The target was a dihydrofolate reductase family protein from Microcella.

Target sequence: MRELIYFIATSIDGRIADGDGATDGFSADPELYAALAREVPESIPAHLREALGARLDPARARWTTVIMGRRTYQPALDAGIASPYAPLEQIVVSRTLRPSGAEGEPRFASDPVAVVRELREREGGGIWLCGGGELAGALADEIDRLIVKVNPVLLGDGVPLVGGPAMPGPWRLESTRTLPGGVVMTEYVRARG

Starting design, a 63-residue minibinder: MSAEEKIKEFEEILKTAAAKLGDAEEELEELLDEIEDGGYSDEETLKKLRKFFKKLVFKVFRI

The site took in the target's loop and helix from Thr23 to Tyr33, the stretch from Pro45 to Leu52, and the region from Pro75 to Tyr85. The binder met it with helix 1, helix 3 and the loops following each. Nothing was measured in this work: every structure and every effect on binding came from a prediction model.

The first variant was Lys59Asn, in helix 3, where the lysine only grazed target Pro75, Ala76 and Ala79. With this mutation, the binder was expected to bind about as tightly as the starting design. The asparagine kept just a light touch on Pro75, suggesting that the long, charged side chain had contributed little. Lys59 was retained.

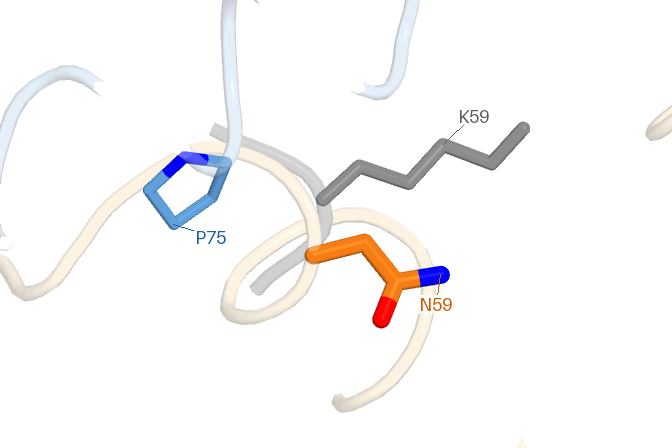
Lys59Asn beside target Pro75, with the old side chain in gray, the new one in orange and the target in blue. Only one of the repeated predictions is pictured each time, with dashes for its possible hydrogen bonds; only those that persist from model to model count as bonds in the text.

Phe61Tyr altered the C-terminal loop, where the phenylalanine rested against target Pro45. The model indicated essentially unaltered binding. The tyrosine kept Pro45 and reached target Tyr85, while binder Phe58 gained target Ala28 and binder Lys54 stopped packing against target Asp24. These changes may have offset one another, and Phe61 stayed.

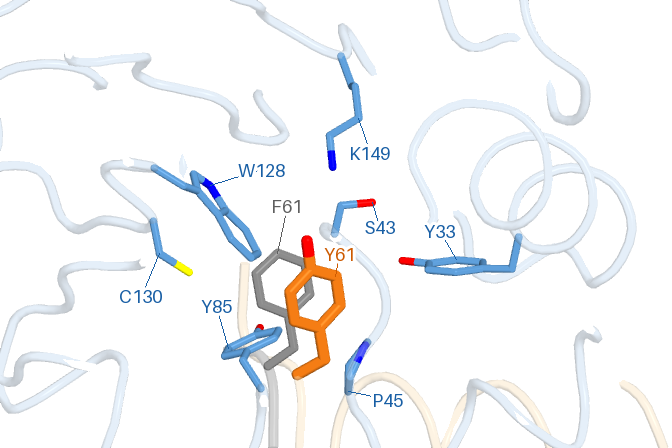
Phe61Tyr among target residues including Tyr33, Pro45 and Tyr85.

Thr16Asn + Phe53Ile changed both contacting helices. Thr16 in helix 1 lay against target Glu50 and Ala51, and Phe53 in helix 3 covered target Ala28, Pro30 and Tyr33. The pair left the design a weaker predicted binder and was dropped. The model could not place this variant on the target with confidence, so its contacts were unknown. Losing a broad aromatic surface was a plausible cause, but the more polar residue at 16 could also have been responsible.

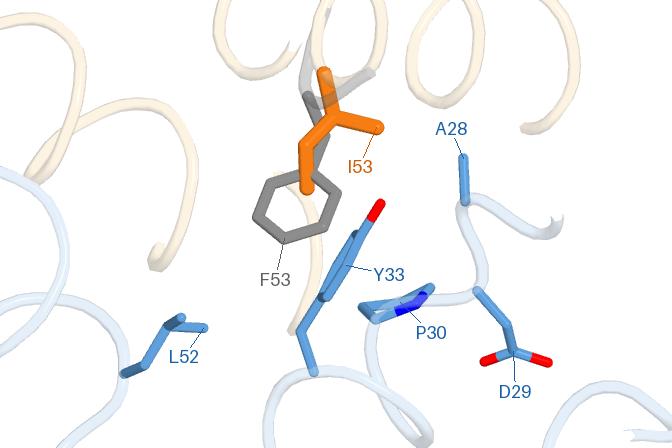
Phe53Ile, with target Ala28, Asp29, Pro30, Tyr33 and Leu52.

Ile13Val shortened a helix 1 side chain that brushed target Ala51 and Leu52. Relative to the starting design, predicted binding remained about the same. The valine settled against Ala51, so either branched hydrophobic residue apparently fitted here. The mutation was not kept.

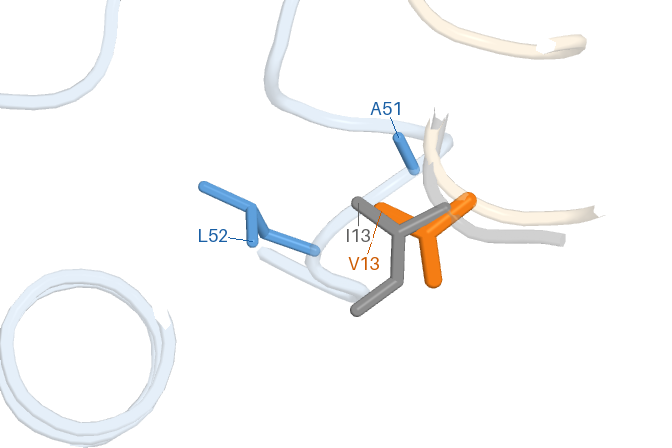
Ile13Val next to target Ala51 and Leu52.

Phe10Ile replaced a helix 1 ring that leaned on target Pro30. With Phe10Ile, the binder was expected to bind more tightly, and this became the best design so far. The isoleucine still met Pro30, and contacts appeared elsewhere: binder Ile13 with target Leu52, binder Phe53 with target Asp29, and a salt bridge from binder Arg50 to target Glu31. The smaller side chain probably let both helices sit closer to the target.

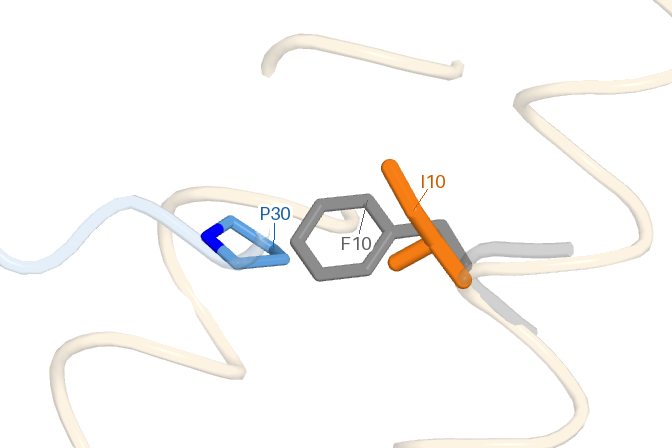
Phe10Ile beside target Pro30.

Thr16Ile + Ile63Gln came next. Thr16 contacted target Glu50 and Ala51, and the C-terminal Ile63 touched target Ile8 and Ile16. The model indicated improved binding, and both mutations were carried forward. The binder's new Ile16 kept the threonine's partners, while Gln63 still lay against the target's Ile16. A more hydrophobic residue may have suited the methyl group of Ala51, and a polar one the chain end, but their contributions could not be separated.

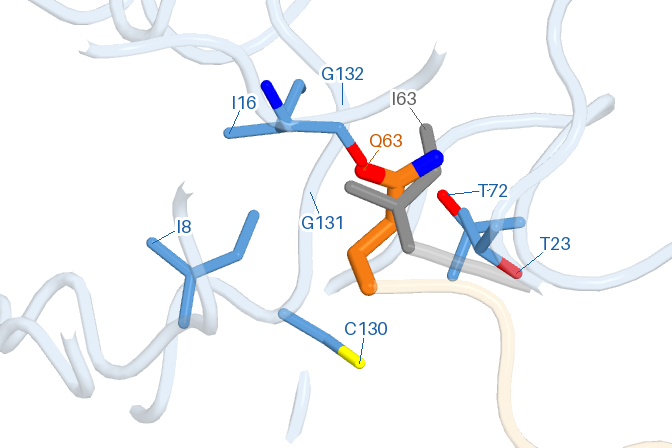
Ile63Gln among target residues including Ile8, Ile16 and Thr23.

Leu21His fell in the loop after helix 1, where the leucine nestled against target His47 and Ile81. It left the design a much weaker predicted binder and was discarded. The histidine barely reached His47 and lost Ile81. Binder Lys20 also stopped packing against target Glu50, although binder Phe61 picked up target Pro45. A flat, polar ring was probably a poor substitute for leucine on this largely nonpolar patch.

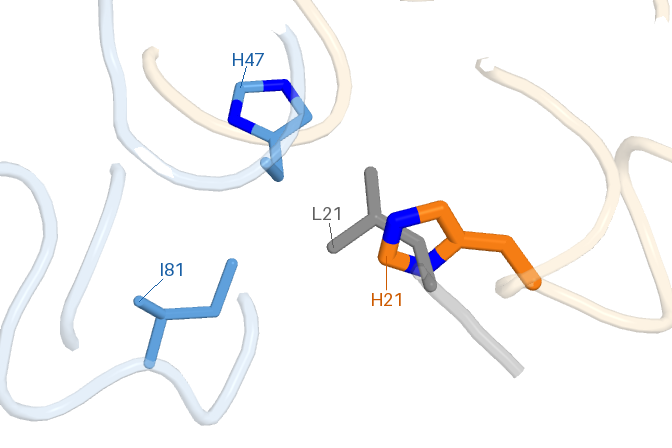
Leu21His, with target His47 and Ile81.

Phe61His returned to the C-terminal loop, where the phenylalanine in the best design so far made only glancing contact with target Thr23 and Tyr85. Relative to that design, predicted binding improved, and the mutation was adopted. The histidine lightly touched the same residues and target Pro75. So small a change in contacts did not explain the gain, though a compact ring able to form hydrogen bonds may have suited the nearby hydroxyl groups.

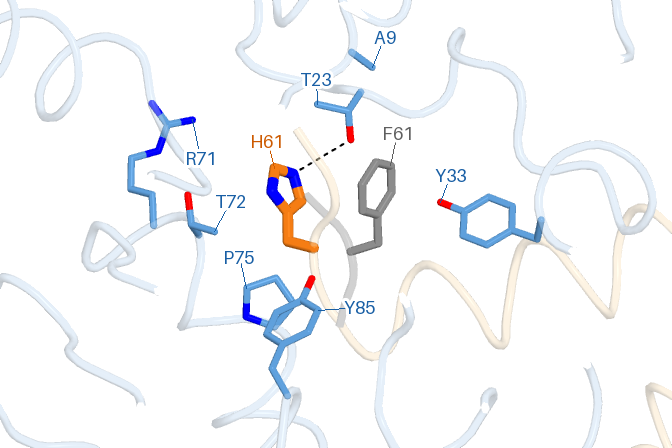
Phe61His among target residues including Thr23, Pro75 and Tyr85.

Lys51Arg exchanged one positive residue for another at a helix 3 position with no lasting target contact. With it, the binder was expected to bind about as tightly as before. The arginine also stayed clear of the target, consistent with a tolerant position. Binder Arg62 gained a hydrogen bond to the backbone of target Gly21, without evident benefit. Lys51 remained.

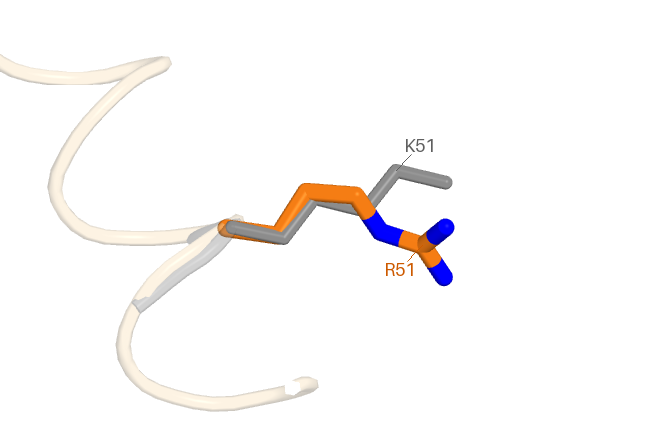
Lys51Arg, with no target residue close enough to be drawn.

Ala17Ser + Arg50Glu involved a helix 1 alanine that skimmed target His47, Leu48 and Ala51, and the helix 3 arginine paired with target Glu31. The model indicated impaired binding, so neither was kept. Ser17 made the same faint contacts, while Glu50 of the binder lay against target Pro30 with no salt bridge. Binder Phe53 also lost a contact with target Leu52. Placing a negative charge near target Asp29 and Glu31 was the likelier cause, though the serine was not tested alone.

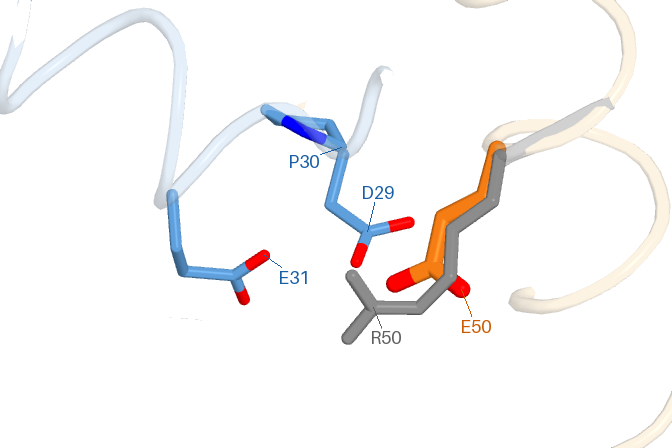
Arg50Glu, with target Asp29, Pro30 and Glu31.

Ile13Phe + His61Tyr enlarged two side chains. Ile13 sat against target Leu52, and His61 lightly touched target Thr23, Pro75 and Tyr85. The pair left the design a far weaker predicted binder and was set aside. Phe13 met target Pro30 instead of Leu52, and Tyr61 lay against Pro45 and Tyr85. Binder Phe53, Val57 and Gln63 lost target Leu52, Ala28 and Ile8, respectively. Bulk at 13 may have shifted the helices. Tyrosine at 61 had earlier only matched phenylalanine, so giving up histidine may have added to the loss.

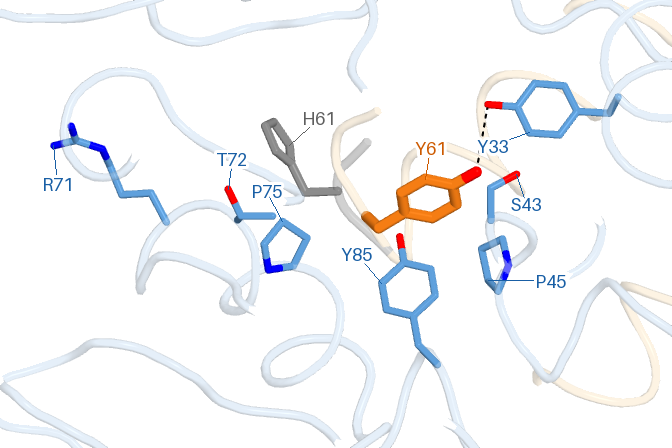
His61Tyr among target residues including Pro45, Pro75 and Tyr85.

Lys54His + Leu56Glu lay in helix 3. Lys54 contacted target Asp24 and Ala28 and hydrogen-bonded to the Asp24 backbone, while the backbone of Leu56 hydrogen-bonded to target His47. Relative to the best design so far, predicted binding deteriorated, and the pair was rejected. His54 still bonded to Asp24 and touched Ala28, but Glu56 made no steady contact. Despite a few gains elsewhere, binder Lys20, Leu21 and Phe53 lost contacts with target His47, Ile81 and Leu52, respectively. The His47 side of the interface seemed to have loosened, though either mutation could have contributed.

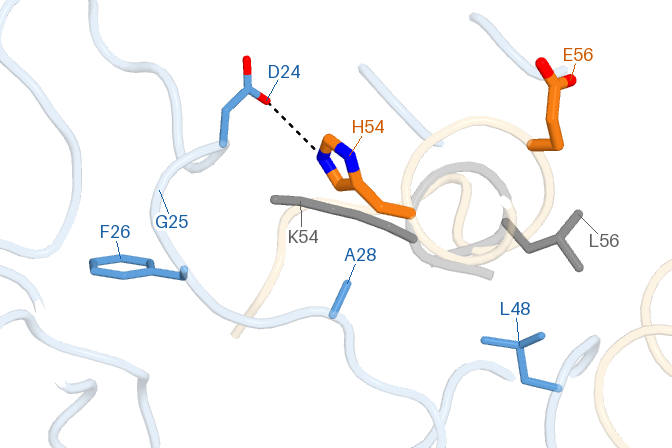
Lys54His + Leu56Glu, with target Asp24, Gly25, Phe26, Ala28 and Leu48.

Asp37Asn + Thr45Ile changed residues in helices 2 and 3, neither in steady contact with the target. With both, the binder was expected to bind more tightly, making this the best design so far. The new residues also stayed off the target, and binder Gln63 lost target Ile8, so contacts did not explain the result. One less negative charge facing an acidic target, or an effect on the binder's own fold, might have helped.

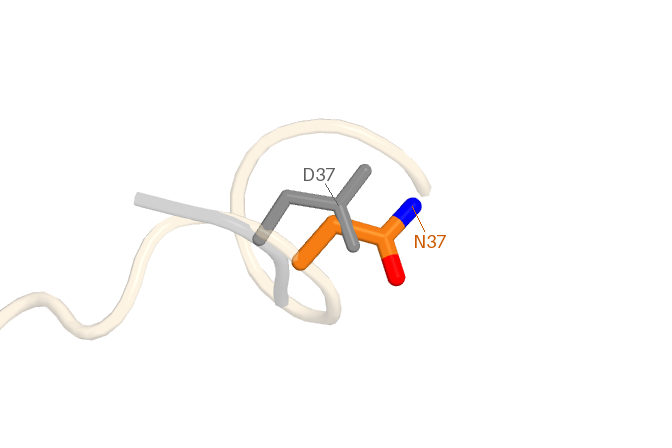
Asp37Asn, with no target residue near enough to appear.

Val57Phe + Lys59Leu altered the end of helix 3. Val57 fitted against target Ala28 and Tyr33, and Lys59 made a backbone-to-backbone hydrogen bond with target Ala76. The model indicated severely impaired binding, and neither mutation was carried forward. Phe57 kept Tyr33 and reached target Pro45 and Leu48, but both it and binder Phe58 lost Ala28. Leu59 preserved the hydrogen bond and added target Ala79. Since position 59 had tolerated asparagine, crowding by the ring at 57 was the likelier, though unproven, explanation.

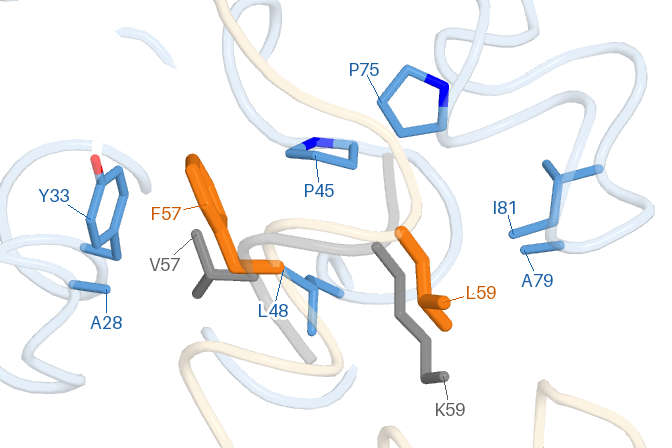
Val57Phe + Lys59Leu among target residues including Ala28, Tyr33, Pro45, Leu48 and Ala79.

Leu14Asn + Gly22Pro changed helix 1 and the following loop, at positions without stable target contacts. The pair left the design an about equally good predicted binder. Neither new residue engaged the target, which probably explained the tolerance, and neither was kept.

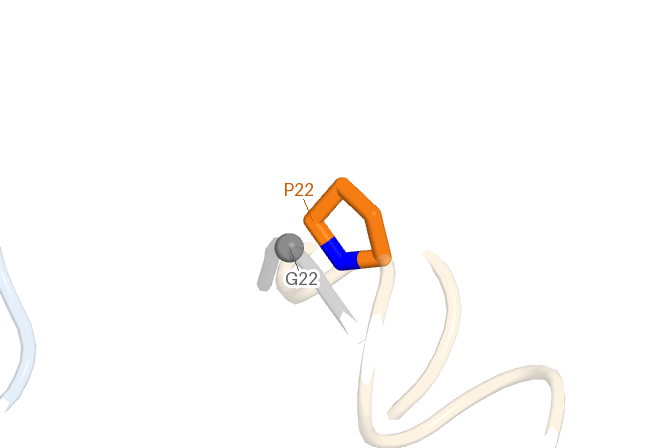
Gly22Pro, with no target residue within drawing range.

The best design overall carried Phe10Ile + Thr16Ile + Asp37Asn + Thr45Ile + Phe61His + Ile63Gln. It was predicted to bind far better than the starting design, with a confidently modelled interface.

Final sequence: MSAEEKIKEIEEILKIAAAKLGDAEEELEELLDEIENGGYSDEEILKKLRKFFKKLVFKVHRQ

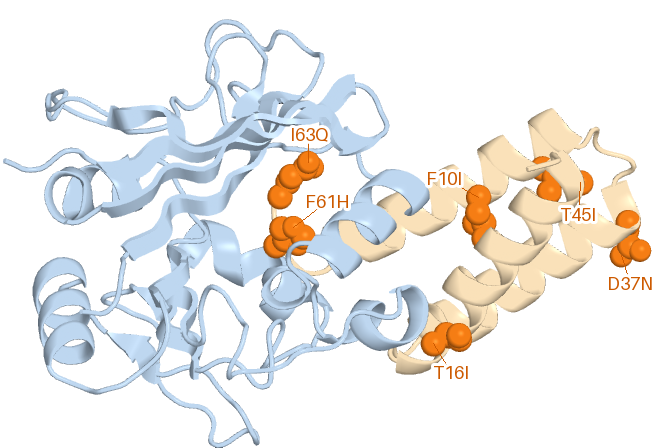
The final complex, with the target in pale blue, the binder in pale orange and side chains that differ from the start as orange spheres.

For this target, the predictions favored aliphatic side chains along helix 1 and just beyond it: Ile10 on target Pro30, Ile13 on Leu52, Ile16 on Glu50 and Ala51, and Leu21 on His47 and Ile81. In helix 3, they favored keeping aromatic Phe53 and compact Val57 against target Ala28 and Tyr33, with Phe58 beside Thr23 and Asp24. The backbones of binder residues 56 and 59 hydrogen-bonded to target His47 and Ala76, and Val60 lay among Pro45, His47 and Ala76. Histidine was the preferred ring at 61 and hydrogen-bonded to target Tyr85 in the final model.

Positive side chains complemented the target's acidic groups, with binder Lys6 and Arg50 at Glu31, Lys20 at Glu50, and Lys54 beside Asp24. The clearest substitution to avoid was histidine at 21, and phenylalanine at 10 was less favorable than isoleucine. On the weaker evidence of paired mutations, the predictions also argued against bulky rings at 13 and 57, acidic residues at 50 and 56, and a smaller side chain at 53.